Mutations in a minibinder against an HPF/RaiA family protein

The target was an HPF/RaiA family ribosome-associated protein from an unclassified Seonamhaeicola.

Target sequence: MKMIFKHEETKKSDYLRQYAIGKLQALTRRYPFAIKAAVTLKKVPKDYDKGNICGIKLSLPGPEIYASSNENNFIRAINNTVKNLGVLLEKRKLILVHK

Starting minibinder: MTVEFPFRRRVGRVDVDIRIRFSDVEDEARARRVAERIVDRFERRAASLPLNPSDEQIRDALYEALNDVLERNPDLQAFPNLNFRRLN

All structures and outcomes here were computed rather than measured, with the effect of each sequence change inferred from a predicted interface.

The first mutant added E64A and A78M to the starting design, and computed binding went down sharply. Glu64, on the binder's second helix, had hydrogen-bonded to target Asn73, rested against Ile75 and formed a salt bridge with Arg76, whereas Ala78, on the binder's third strand, had only grazed the target. Alanine cannot replace those polar contacts, which may explain the loss, but the mutant could not be placed reliably.

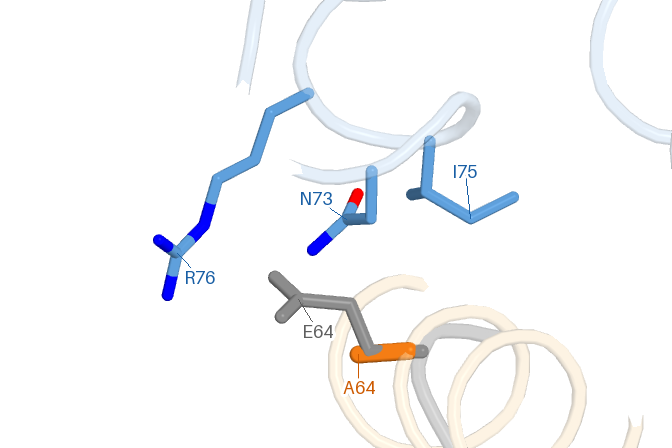
E64A is overlaid on the earlier pose near target Asn73, Ile75 and Arg76, with the old side chain gray, the new one orange and target residues blue. Throughout, dashed lines are the polar contacts of just the one model drawn; the text goes by what most predictions agree on, which may be fewer bonds.

D60T, N67F, Q77I and P80M together had a strongly negative predicted effect. Binder Asp60 had bonded to target Tyr19, Lys23 and Asn79, binder Asn67 to target Tyr15, and binder Gln77 to the target backbone at Lys12 and Asp14. No dependable pose emerged, plausibly because so much polar bonding was given up at once.

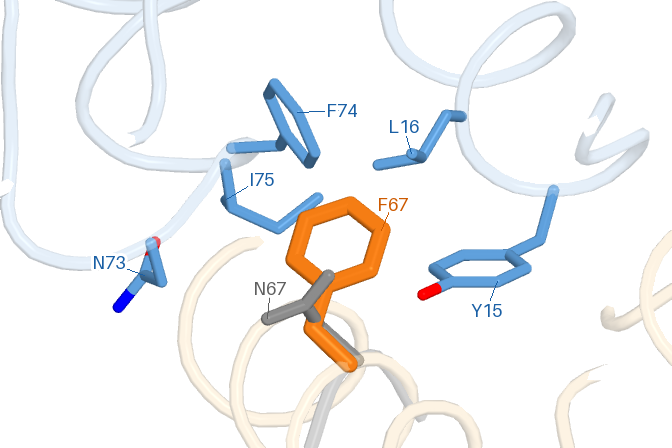
N67F is overlaid on the earlier pose beside target Tyr15, Asn73, Phe74 and Ile75.

With E56K and L66I, computed binding fell steeply. Binder Glu56 had paired with target Lys23, which a lysine would be expected to repel, and binder Leu66 had lain against target Tyr15. The new complex was too uncertain to show whether the reversed charge or the branched isoleucine mattered more.

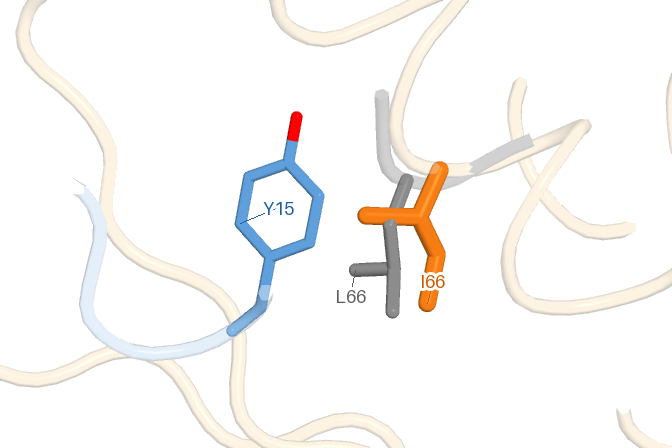
L66I is shown next to target Tyr15.

The combination of L66A, N67D, E71D and F79M left computed binding about the same. Binder Asp67 kept the hydrogen bond to target Tyr15 and added bonds to Asn73 and the Phe74 backbone. Binder Asp71 preserved a salt bridge with target Lys43, and binder Met79 reached target Asp14 and Tyr15 as well as Gln18. However, the binder's Ala66 hardly met target Tyr15, and its Gln77 lost the bonds to the target backbone. Gains and losses may have cancelled, and the starting sequence remained the working design.

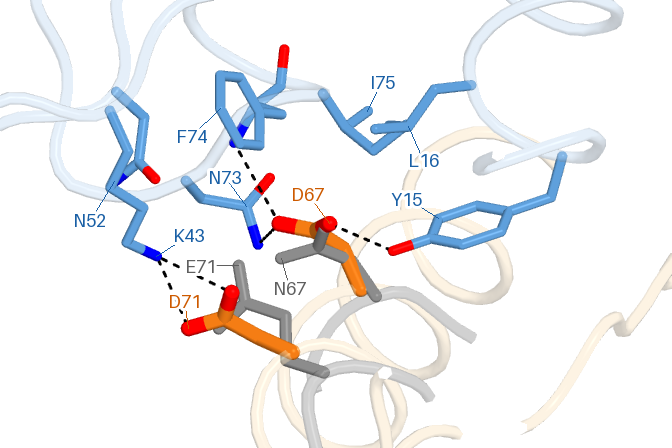
N67D and E71D are shown with target Tyr15, Lys43, Asn73 and Phe74.

The predicted effect of E56V, L70F, E71D and P80E was strongly negative. Valine removed the charge facing target Lys23, phenylalanine enlarged the side chain against target Tyr15, and glutamate replaced a proline at the edge of the contact. With no trustworthy pose, the cause stayed open, although E71D had been tolerated in the preceding mutant.

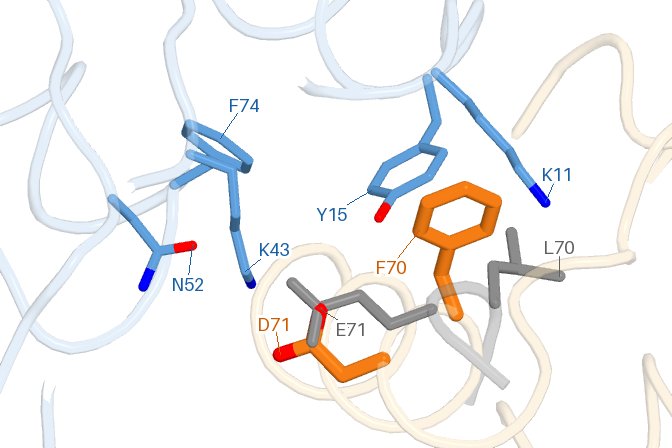
L70F and E71D are overlaid on the earlier pose near target Lys11, Tyr15 and Lys43.

Next came N52D, E64Y, N67D and E71Q, and computed binding went up. Binder Tyr64 gave up the glutamate's polar bonds and lay across target Asn73, Ile75 and Arg76, a surface that may suit a broad ring. Binder Asp67 again bonded to target Tyr15, Asn73 and the Phe74 backbone, consistent with a carboxylate being a strong hydrogen-bond acceptor. Binder Gln71 exchanged a salt bridge for hydrogen bonds to target Lys43 and Asn52 and contact with Phe74. The binder's Asp52 sat in a loop without lasting target contact, and its Asp60 lost the bond to target Asn79. No mutation could be credited alone, and all four entered the working design.

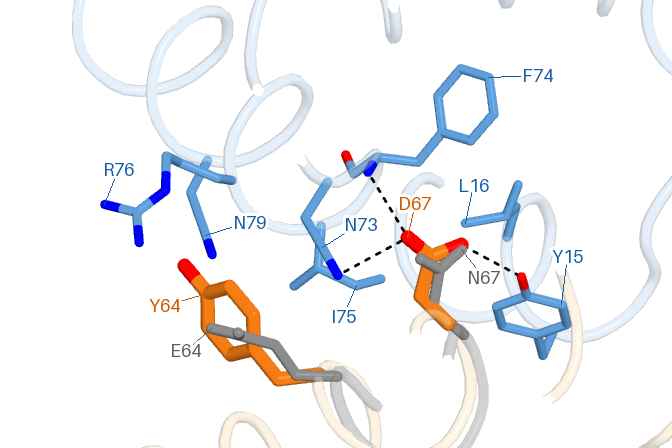
N67D and E64Y are shown against target Tyr15, Asn73, Phe74, Ile75 and Arg76.

Adding L66M and F79T had a positive predicted effect. Binder Met66 lay against target Tyr15 as leucine had, perhaps fitting the ring more easily with its flexible chain. On the binder's third strand, Thr79 touched target Asp14 and Gln18, where phenylalanine had met only Gln18. Threonine favors strands and may better suit these polar neighbors. The two mutations were not separated, and both were carried forward.

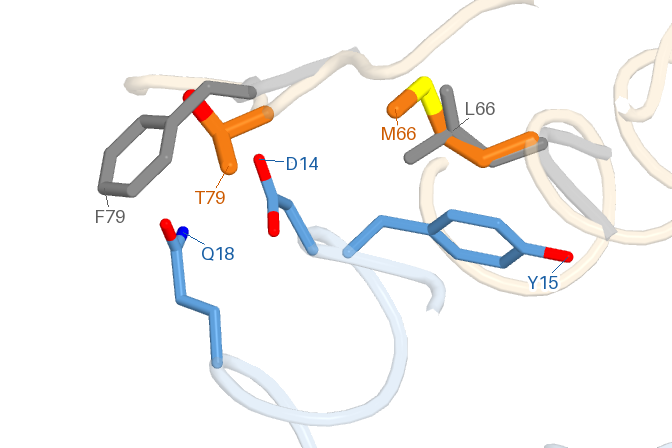
F79T and L66M are shown with target Asp14, Tyr15 and Gln18.

Computed binding dropped far below the updated working design with D67W and Q71M. Binder Asp67 had bonded to target Tyr15 and the Phe74 backbone, and binder Gln71 to target Lys43 and Asn52. The mutant had no reliable placement. Tryptophan was probably too bulky for its site, and methionine lacks glutamine's bonding amide.

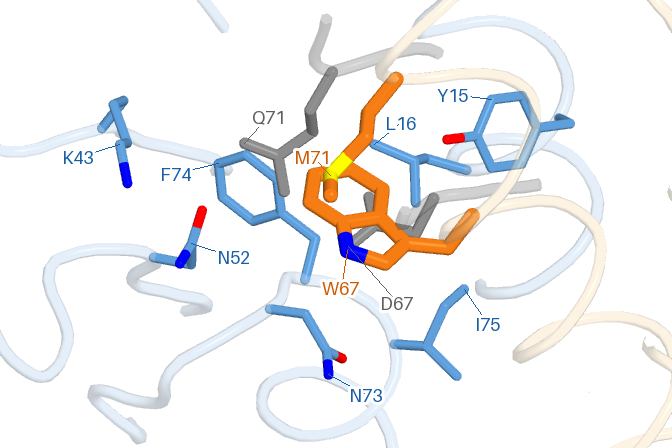
D67W and Q71M appear among target Tyr15, Lys43, Asn52 and Phe74.

For D60I, Q71H, Q77R and T79K, the predicted effect was large and negative. Binder Ile60 lost the aspartate's bonds to target Tyr19 and Lys23, and binder His71 made none of the glutamine's contacts with target Lys43, Asn52 and Phe74. Binder Arg77 gained a salt bridge with target Asp14, but lost the backbone bonds and approached the like charge of target Arg17. Binder Lys79 kept only target Asp14. The new charge pair apparently could not offset these losses.

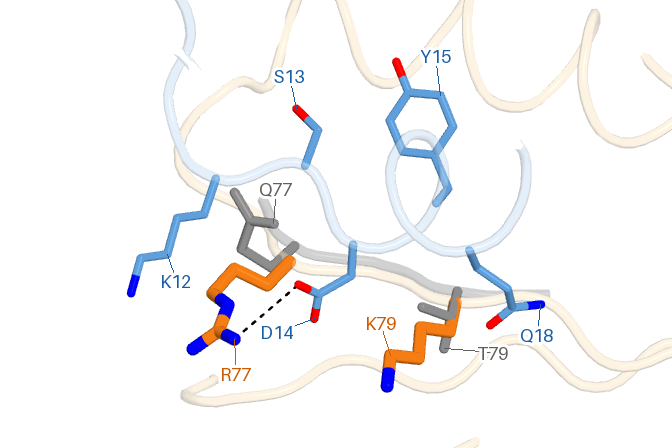
Q77R and T79K are shown near target Lys12, Asp14 and Gln18.

D67A, L70I, Q71D and T79R sent computed binding sharply down. The binder's Ile70 and Arg79 kept their predecessors' partners, but Ala67 lost its hydrogen bonds and Asp71 had no stable contact, pointing to the latter two positions. Since Asp71 had reached target Lys43 in an earlier mutant, its short length alone did not explain the result.

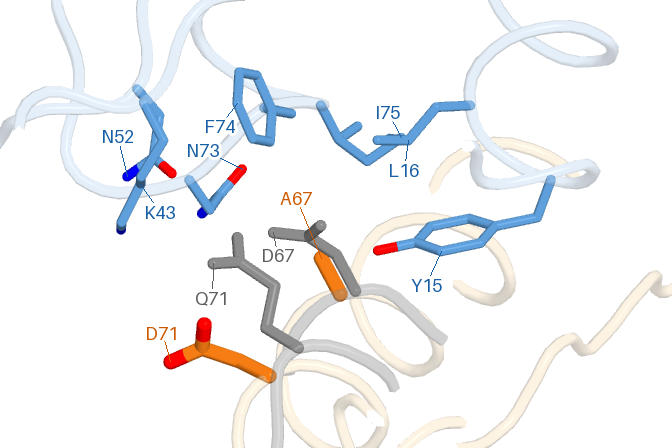
D67A and Q71D are shown with target Tyr15, Lys43, Asn52 and Phe74.

A mutant carrying Y64E, D75S, Q77R and A78K had a strongly negative predicted effect. Binder Glu64 regained its salt bridge with target Arg76, and the replaced loop residue Asp75 had hardly engaged the target. The wider change was along the binder's third strand, where Arg77 and Lys78 made no lasting contact and Thr79 came away from target Asp14 and Gln18. Backbone hydrogen bonds from binder Ala78 to target Tyr15 and from binder Pro80 to target Gln18 also disappeared. Release of this strand was a likely cause.

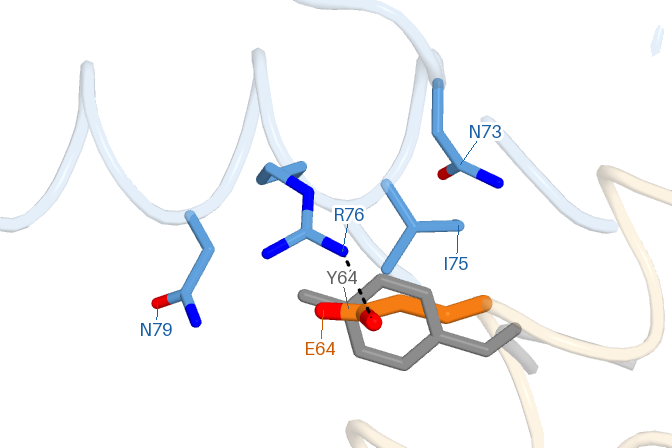
Y64E is shown beside target Asn73, Ile75, Arg76 and Asn79.

When Y64F, M66L, D67A and A78G were combined, computed binding went down by a wide margin. The binder adopted a different pose, with positions 64, 66 and 67 leaving the area of target Tyr15 and Ile75 for target Arg30, Pro32 and Phe33. Binder Gly78 had no stable partner. Removing the aspartate's hydrogen bonds and loosening the strand with glycine may have undermined the original pose.

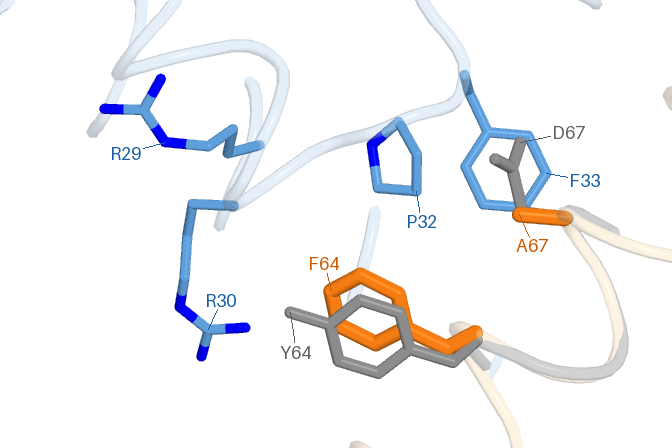
D67A and Y64F are shown near target Arg30, Pro32 and Phe33, with the old binder overlaid on the new pose.

Y63D with Q71I lowered computed binding greatly. Binder Tyr63 had nestled against target Tyr15, Tyr19 and Ile75 while hydrogen-bonding to Gln18, and a small charged aspartate would be a poor match for that largely nonpolar patch. Isoleucine also removed the amide that had bonded to target Lys43 and Asn52. The pose was uncertain, and either mutation could have been responsible.

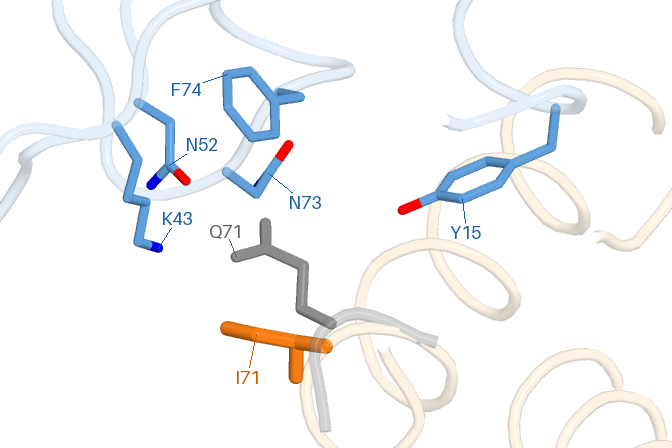
Q71I is overlaid on the earlier pose near target Lys43, Asn52 and Phe74.

The predicted effect was negative for E56L, Y64E, A78R and P80S. Binder Leu56 lost the salt bridge with target Lys23, while binder Glu64 touched target Arg76 without forming one. The binder's strand stayed attached, with Arg78 and Ser80 making backbone bonds to target Asp14 and Tyr15, respectively. That may be why this mutant suffered less than the earlier one containing Y64E.

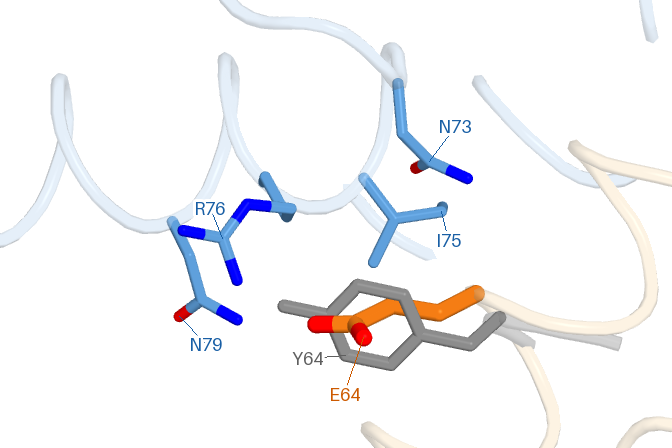
Y64E appears with target Asn73, Ile75 and Arg76.

S23L, Y63D, Y64I and L70Y brought a steep fall in computed binding. Ser23, on the binder's second strand, had only brushed target Asp14. The other mutations removed both rings lying on target Ile75 and enlarged a side chain against target Tyr15. No convincing pose was found, as with the other Y63D mutant, which suggested a need for binder Tyr63 without isolating it.

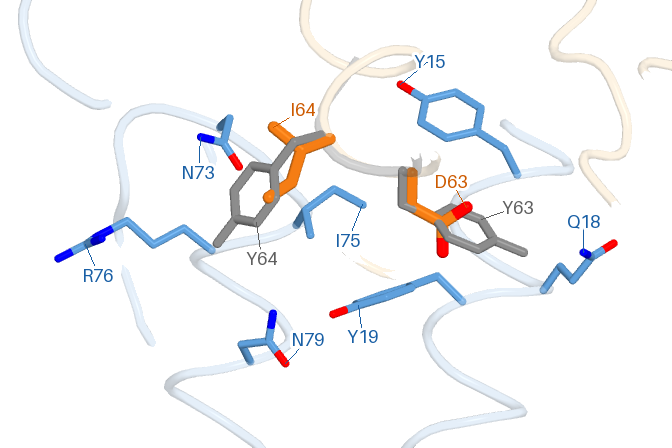
Y63D and Y64I are overlaid on the earlier pose by target Tyr15, Tyr19, Ile75 and Arg76.

Computed binding went down with I20L, D52N, D67H and Q71E. Binder positions 20 and 52 had no persistent target contact before or after. Binder His67 kept the bond to the target's Phe74 backbone but lost the one to Tyr15, and binder Glu71 only skimmed target Lys43 and Asn52. Binder Thr79 also left target Gln18. Histidine seemed a partial substitute for aspartate, while a charge opposite to target Lys43 did not ensure a salt bridge.

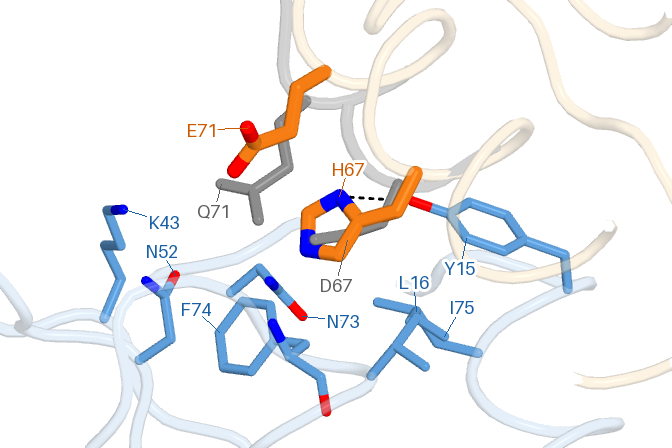
D67H and Q71E are shown among target Tyr15, Lys43, Asn52 and Phe74.

Introducing E56V, Y64K, M66F and T79I had a strongly negative predicted effect. Binder Lys64 put a positive charge near target Arg76, and target Lys23 lost its salt bridges with binder positions 56 and 60. The binder's Phe66 and Ile79 kept the previous partners, so the altered charges were the likelier explanation.

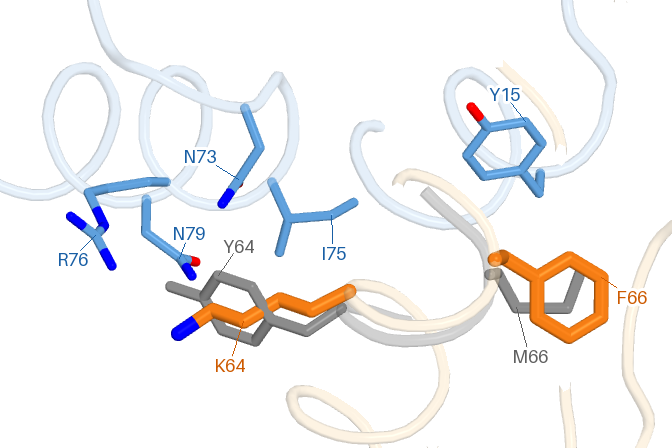
Y64K and M66F are shown with target Tyr15, Ile75 and Arg76.

With L70G and Q71N, computed binding went far down. Binder Gly70 had no side chain to cover target Tyr15, and binder Asn71, a carbon shorter than glutamine, no longer held target Lys43, Asn52 or Phe74. The binder's strand also lost contacts with target Asp14 and Tyr15. Glycine may have destabilized the helix, though the two mutations could not be separated.

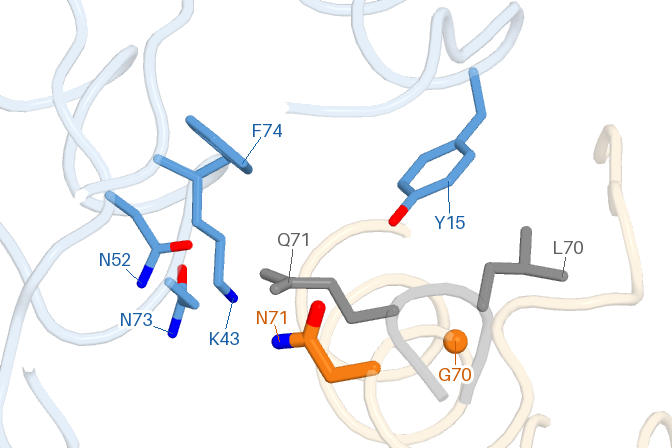
Q71N and L70G are shown near target Tyr15, Lys43, Asn52 and Phe74.

The best design overall was the working design carrying N52D, E64Y, L66M, N67D, E71Q and F79T. Its interface was confidently predicted, and its computed binding was far above that of the start.

Final sequence: MTVEFPFRRRVGRVDVDIRIRFSDVEDEARARRVAERIVDRFERRAASLPLDPSDEQIRDALYYAMDDVLQRNPDLQATPNLNFRRLN

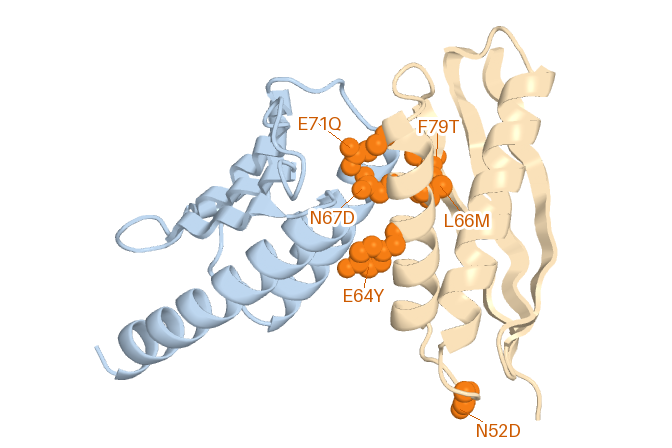
The whole final complex is shown with the target pale blue, the binder pale orange and side chains that differ from the start as orange spheres.

The predictions favored a binder helix covering target Tyr15, Tyr19 and Ile75, with tyrosines at binder positions 63 and 64 and nonpolar chains, Met66 and Leu70, against target Tyr15. Around this core they favored acids at binder positions 56 and 60 facing target Lys23, aspartate at 67 bonding to target Tyr15 and the Phe74 backbone, and glutamine at 71 reaching target Lys43 and Asn52. On the binder's strand, Gln77, Ala78, Thr79 and Pro80 held the target between Lys12 and Gln18, largely through hydrogen bonds involving backbone atoms.

Because every mutant combined mutations, these preferences remained inferences. The predictions argued against positive charge near target Lys23 or Arg76, aspartate at binder position 63, alanine or a large aromatic at 67, glycine at 70, nonpolar or shorter replacements for glutamine at 71, and changes that pulled the binder's strand away from the target.